Engineer: This site mixes acidic side chains with aromatic and aliphatic ones, so a binder has to cover greasy surface without stranding polar groups. The target is an Immunity protein 35 domain-containing protein from Bacteroidota, possibly just one domain of it, and the binder is a nanobody, numbered sequentially.

Target: MITVEQARDIALAELARALPKYDFVLLDDETVTMPYGWIFWYNTRKYLETGDIMASTPGNAPFVVERSDGRIHYLPTGVPFPEALRKVERIIEAR

Starting nanobody: QVQLVESGGGLVQPGRSLRLSCAASGYLFELLPFAWYRQAPGKQRELVASILRKGRTAYADSVKGRFTISRDNGKNTVYLQMNSLKPEDTAVYYCNVQDYDYWGQGTQVTVSS

Backbone model:
Amino acid sequence: MITVEQARDIALAELARALPKYDFVLLDDETVTMPYGWIFWYNTRKYLETGDIMASTPGNAPFVVERSDGRIHYLPTGVPFPEALRKVERIIEAR
Amino acid sequence: QVQLVESGGGLVQPGRSLRLSCAASGYLFELLPFAWYRQAPGKQRELVASILRKGRTAYADSVKGRFTISRDNGKNTVYLQMNSLKPEDTAVYYCNVQDYDYWGQGTQVTVSS
Repeated sequence: MITVEQARDIALAELARALPKYDFVLLDDETVTMPYGWIFWYNTRKYLETGDIMASTPGNAPFVVERSDGRIHYLPTGVPFPEALRKVERIIEAR
Repeated sequence: QVQLVESGGGLVQPGRSLRLSCAASGYLFELLPFAWYRQAPGKQRELVASILRKGRTAYADSVKGRFTISRDNGKNTVYLQMNSLKPEDTAVYYCNVQDYDYWGQGTQVTVSS
């Protein structure tokens, strides 16, 4: 089991590892706590700090960090959000 | 499954106001960021305004100061107040969960004399 602080560190490392093209930051106020982990949202630092919609990037898939071991699951953006979330929940349940 | 239904569009004269509504069904509304988009004939769909679950907003420069996005979590509804409407605002307006590519029919806004 991990803490939310550990999950946040994992999420920050993932942004740096997988998404280095933009200056991405976590939208901490938008983090959703679930029984199985945390859903993290992110966008550019400029968007967060300025509210300038032109600084935002489209298609930023949010991701879950699992509470049990910190494994990361992206929520696909090509389907409605509840369906994307349910797909990830089924994967987590099967583990 | 979340359903998003846009309403409140119409034909109005320049300088007038409209208020668009986006009614969401489903229990996830308060967890989600929403946005309004618009698509004029022959143009790409563009992001107009966004609102995060805690109320932080962002706007396109073309509507800043004229449009206001808001949300009412008790009614599962997102609003777009559009003031000082211009012919350039003519488009079909869509709401959606921000960054998700799943679209309904939208609501038509036509600004002309």

Analyst: All the structures and binding changes here are computed, not measured. Each round alters the template, meaning the best design so far.

Engineer: The first round is L31->F in CDR1, where the leucine rests against target V32. Is the variant a weaker or stronger partner?

Analyst: Weaker, the prediction suggests. No reliable pose emerges, so the contacts cannot say why.

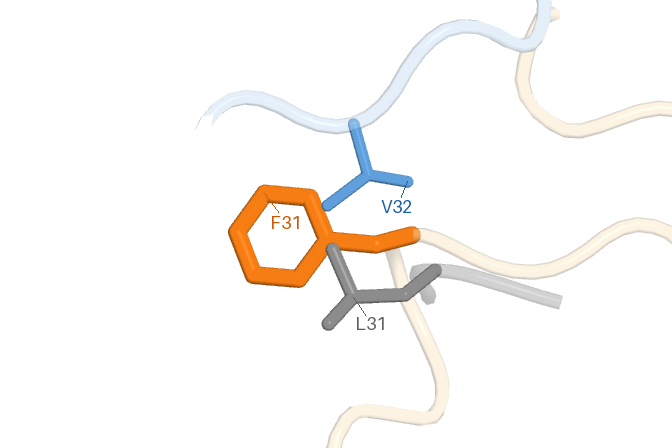
L31->F beside target V32, with the old side chain gray, the new one orange and target residues blue. Each close-up shows one of several predicted models, with close polar atoms joined by dashes; the text goes by what most predictions agree on, which may be fewer bonds.

Engineer: Characterise the outcome of Y102->F in CDR3, where the tyrosine lies on target V79 and P80.

Analyst: Predicted binding is about unchanged, so the template stays. The hydroxyl may matter little, though the pose is uncertain.

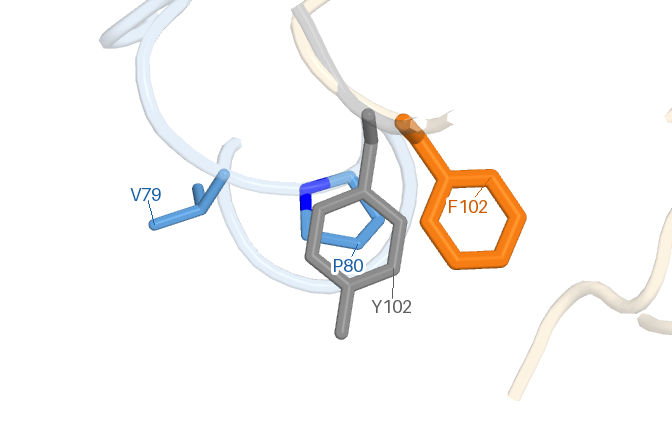
Y102->F near target V79 and P80.

Engineer: R53 in CDR2 hydrogen-bonds through its backbone to target E30, and also bonds to the backbone of target T31. Should I expect R53->W to boost binding?

Analyst: No, expect a decline. The placement is unresolved, but a bulky indole may suit that polar edge poorly.

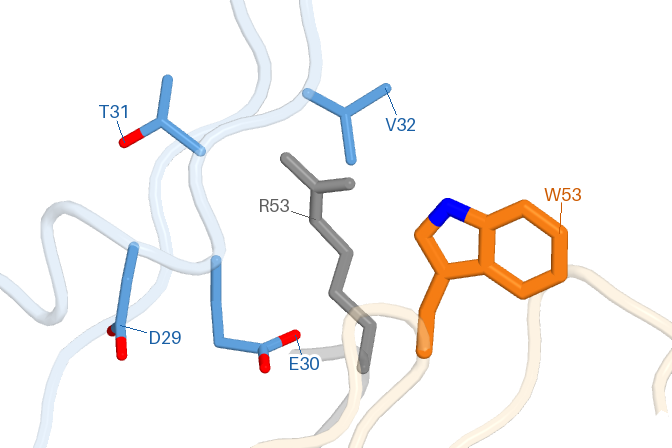
R53->W by target D29, E30, T31 and V32.

Engineer: Do L28->I, D99->Y and Y100->P together help or hurt? L28 in CDR1 touches target F81. In CDR3, D99 bonds to the backbone of target G59, and Y100 covers target P62, T77, P80 and F81.

Analyst: They are predicted to hurt, and give no trustworthy pose. Losing the broad tyrosine ring is a plausible cause, but no replacement can be singled out.

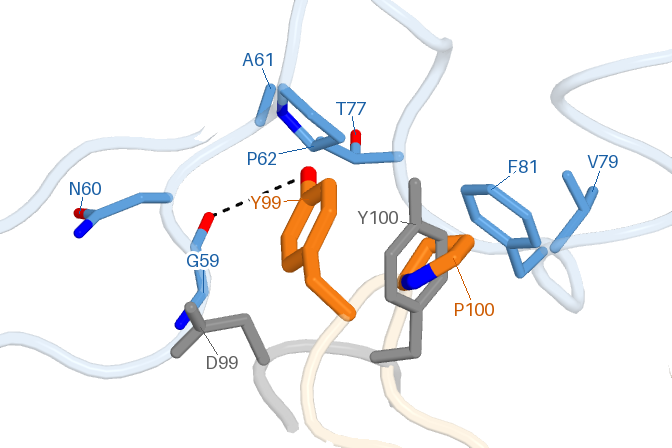
D99->Y and Y100->P near target G59, P62, T77 and F81.

Engineer: R56 in CDR2 hydrogen-bonds to the backbone of target L48. Is binding lost with R56->F?

Analyst: No, a gain is predicted, and this becomes the template. The ring settles against target Y47, L48 and G51, where nonpolar burial probably outweighs the lost bond. Elsewhere, binder L32 reaches target W41, while binder Y59 and Y100 bond to the backbones of target G51 and L75, respectively.

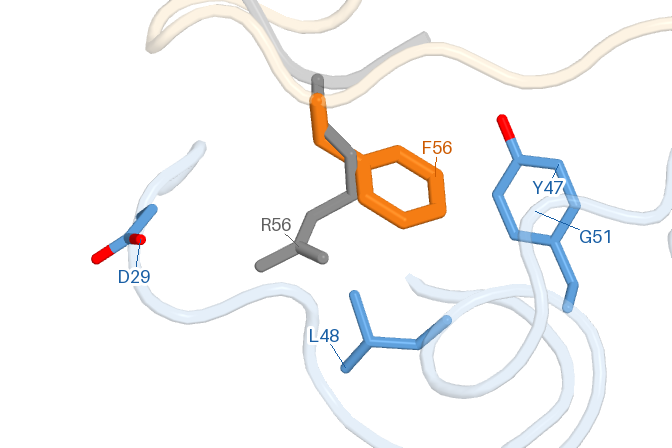
R56->F among target Y47, L48 and G51.

Engineer: With F56 on that patch, does F56->Y make a weaker or stronger partner?

Analyst: Much weaker, it appears from the prediction. The pose is undetermined, but the added hydroxyl may be crowded or lack a hydrogen-bond partner.

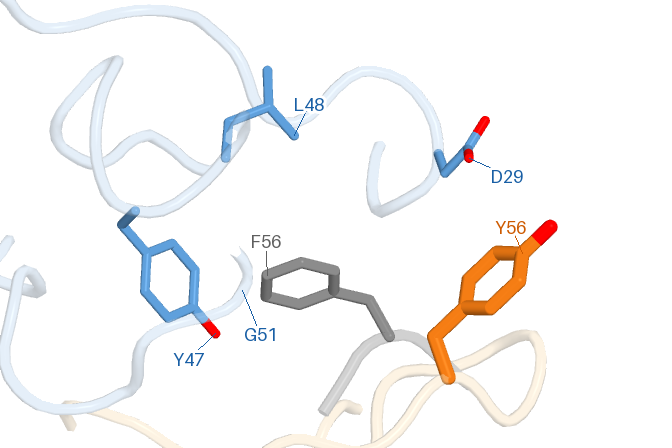
F56->Y beside target D29, Y47, L48 and G51.

Engineer: Characterise F56->S, replacing the same ring.

Analyst: Severely impaired binding is predicted, with no dependable pose. Serine presumably leaves the patch uncovered. Taken with arginine and tyrosine, this suggests a need for wholly nonpolar bulk.

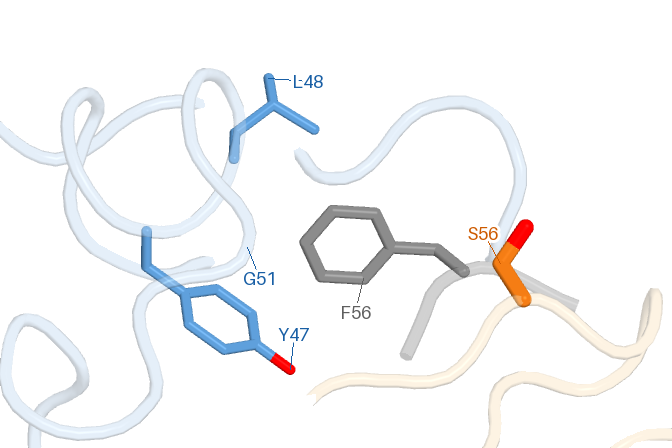
F56->S facing target Y47, L48 and G51.

Engineer: R53 keeps its bonds to target E30 and T31, and now also leans on E30. Should I expect a boost from R53->H?

Analyst: No, expect a decline. The geometry is unclear, though histidine may lack the reach to replace arginine in this template.

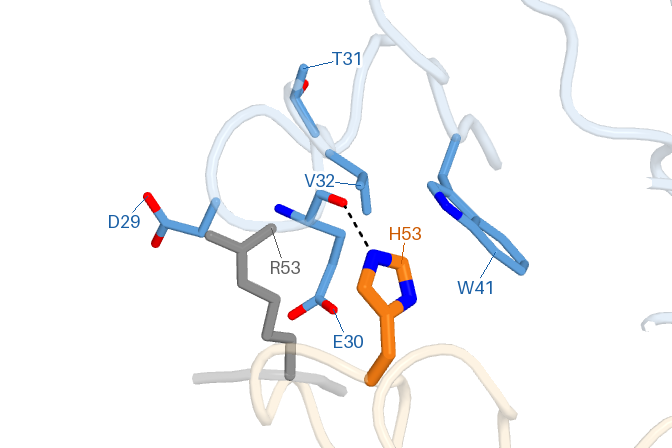
R53->H near target E30, T31, V32 and W41.

Engineer: Does L31->F help or hurt now that F56 is present? The leucine still touches target V32.

Analyst: Neither, by prediction, so leucine stays. The ring simply takes over the V32 contact. Its earlier penalty seems to depend on the surrounding design.

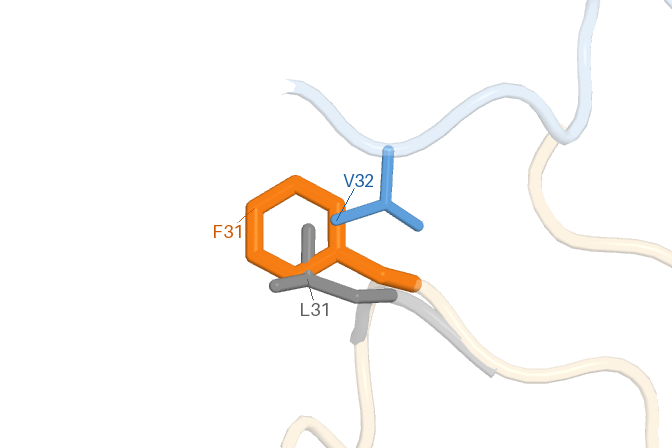
L31->F against target V32.

Engineer: Binder Y100 now spans target W41, P62, P76, T77, P80 and F81, besides bonding to the L75 backbone. Is binding lost with Y100->I?

Analyst: Yes, predicted binding declines sharply, and no clear pose remains. Isoleucine is hydrophobic but lacks both the flat face and the hydroxyl, and either could matter.

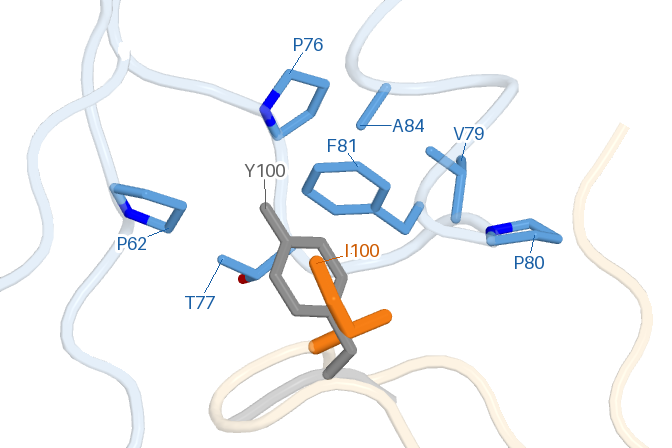
Y100->I amid target P62, P76, T77, P80 and F81.

Engineer: L52 in CDR2 sits against target E30. Is L52->R a weaker or stronger partner?

Analyst: Weaker, as modelled. Arginine keeps that contact and adds a salt bridge to E30, but binder F56 leaves target Y47 and L48, and binder A58 leaves Y47. The charge pair apparently fails to repay the lost packing.

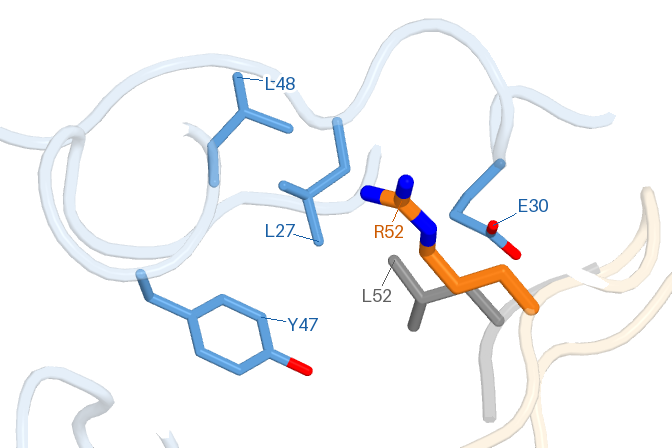
L52->R near target L27, E30, Y47 and L48.

Engineer: Characterise L32->W, T57->H and Y59->L together. L32 in CDR1 contacts target W41 and F81. In CDR2, T57 grazes target G51, and Y59 pairs backbone to backbone with target G51 and I53.

Analyst: Greatly impaired binding is predicted, without a credible pose. Tryptophan might crowd the target's rings, but the causes cannot be separated.

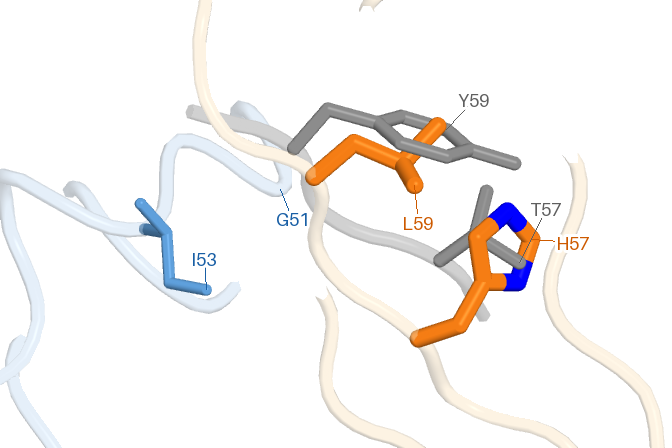
Y59->L and T57->H by target G51 and I53.

Engineer: Should I expect a boost from Y59->D alone, given those backbone bonds?

Analyst: No, expect no real change, so tyrosine stays. Aspartate keeps the bonds to target G51 and I53, which plausibly explains the tolerance, since they use no side-chain atoms.

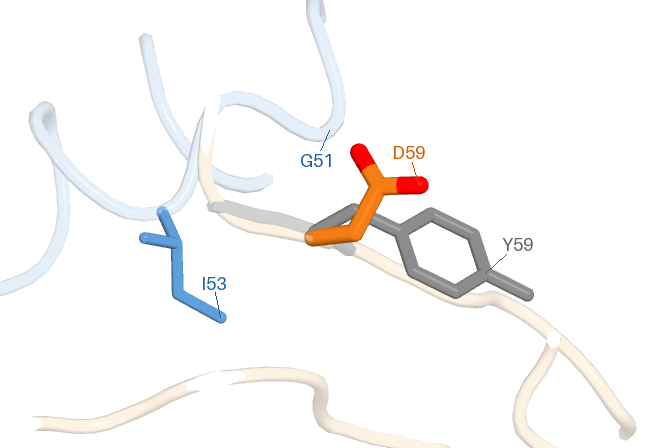
Y59->D alongside target G51 and I53.

Engineer: Do L52->M, R53->H and Y59->R together help or hurt? The old residues contact, respectively, target E30, target E30 and T31, and the backbone of target G51 and I53.

Analyst: They help in the prediction, and all enter the template. The pose shifts. M52 spans target L27, E30 and W41, H53 meets target V32 and W41, and R59 keeps the backbone pairing while adding a bond to the target's T50 backbone.

Binder K54 gains a backbone bond to target E30, and binder Y27 reaches target P80. Binder L31 trades target V32 for P82, while binder V2 and L32 let go of target P82 and W41, respectively. Histidine alone was unfavorable, so it may depend on its new neighbors, but no replacement can claim the credit.

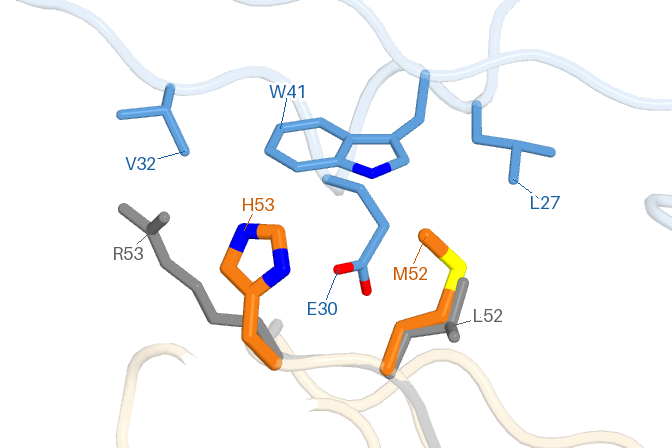
R53->H and L52->M near target L27, E30, V32 and W41, with the old binder laid onto the new pose.

Engineer: M52 lies across target L27, E30 and W41. Is binding lost with M52->I?

Analyst: Yes, a steep decline is predicted. The pose is doubtful, but a shorter, branched chain probably cannot follow methionine's path.

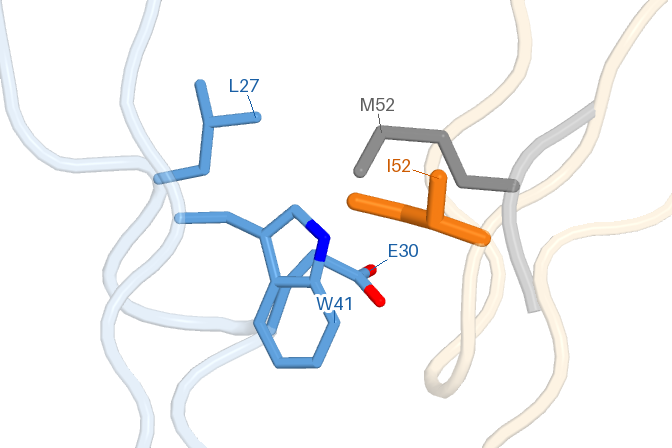
M52->I beside target L27, E30 and W41.

Engineer: A58 in CDR2 nestles against target Y47 and G51. Is A58->Y a weaker or stronger partner?

Analyst: Far weaker, it appears from the prediction, with no settled pose. Where a methyl already meets the target, a ring likely has no room.

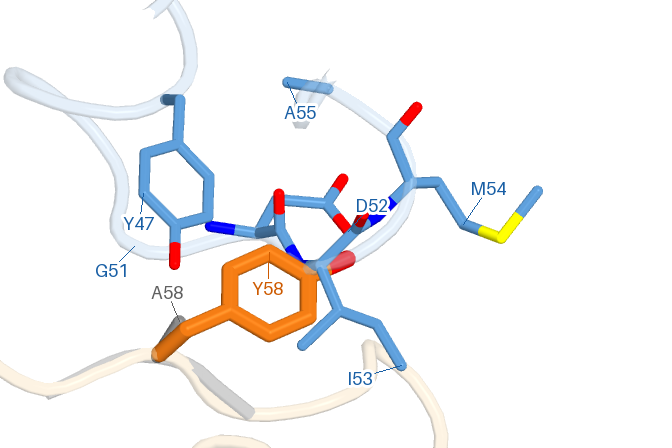
A58->Y near target Y47, G51, D52 and I53, with the variant laid onto the earlier pose.

Engineer: Characterise P33->S in CDR1. The proline began on target W41 but has no consistent contact now.

Analyst: Improved binding is predicted, and serine joins the template. It has no lasting contact either. Binder L28 gains target P82, binder L31 moves from P82 back to target V32, and binder Y27 leaves target P80. Binder H53 adds a backbone bond to target E30. Removing proline's constraint may let the loops reseat.

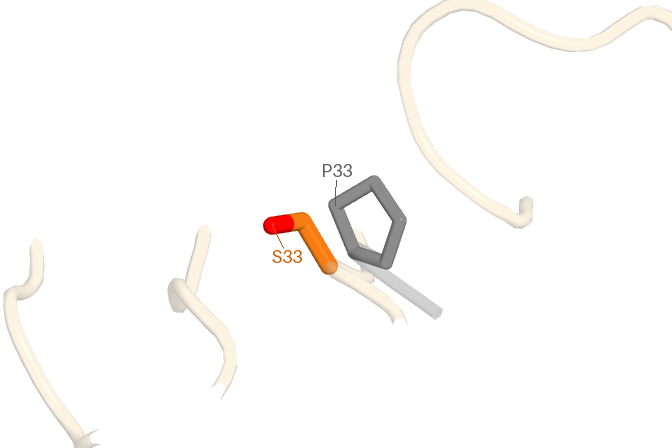
P33->S, with no target residue close enough to draw.

Engineer: Should I expect a boost from M52->A, where methionine still covers target L27, E30 and W41?

Analyst: No, expect a large decline. No convincing pose is found, but alanine presumably leaves a gap. As with isoleucine, being nonpolar seems insufficient without reach.

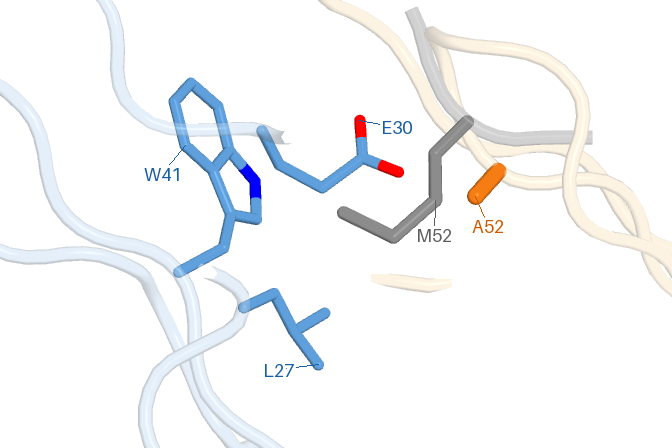
M52->A facing target L27, E30 and W41.

Engineer: Does F34->M in CDR1 help or hurt? The phenylalanine has no persistent target contact.

Analyst: It is predicted to help, and is carried forward. Methionine also stays off the target, so contacts don't explain the gain, though altered packing beneath the loops might.

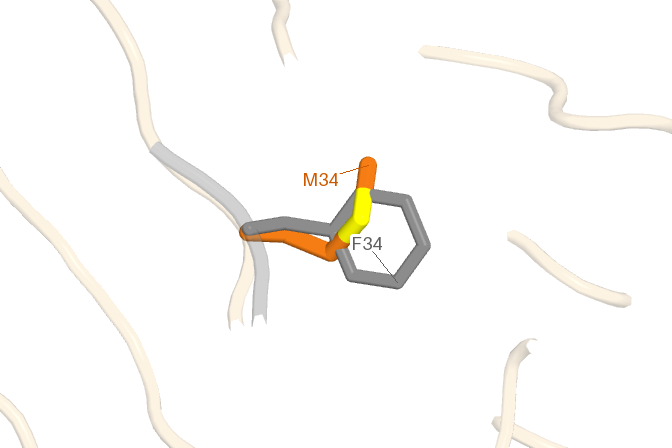
F34->M, with no target residue near enough to show.

Engineer: Which design comes out best overall?

Analyst: That last template, carrying P33->S, F34->M, L52->M, R53->H, R56->F and Y59->R. It is predicted to bind far better than the start, with a confidently modelled interface.

Final nanobody: QVQLVESGGGLVQPGRSLRLSCAASGYLFELLSMAWYRQAPGKQRELVASIMHKGFTARADSVKGRFTISRDNGKNTVYLQMNSLKPEDTAVYYCNVQDYDYWGQGTQVTVSS

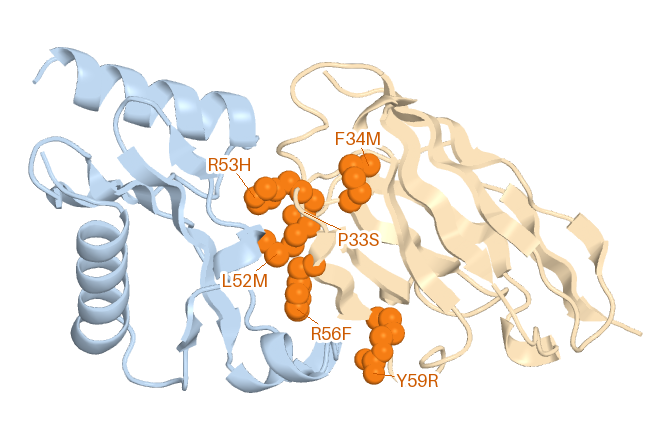
The final complex, with the target pale blue, the binder pale orange and side chains that differ from the start as orange spheres.

Engineer: What does this target want from a binder?

Analyst: The predictions favor an interface centered on CDR2. Binder position 56 suits phenylalanine against target Y47 and L48, position 52 a long, flexible nonpolar chain across target L27, E30 and W41, and position 58 a small side chain by target Y47 and G51. The backbone of binder residues 53 to 56 bonds to target E30, and that of 59 to target G51 and I53. Histidine at 53 is favored only alongside M52 and R59.

At the target's P80 to P82 stretch, the predictions favor keeping binder Y100 and the hydrophobic CDR1 side chains, supported indirectly by S33 and M34. They argue against a hydroxyl at 56, short side chains at 52, bulk at 58, giving up the ring at 100, and buying a salt bridge at the cost of nonpolar packing.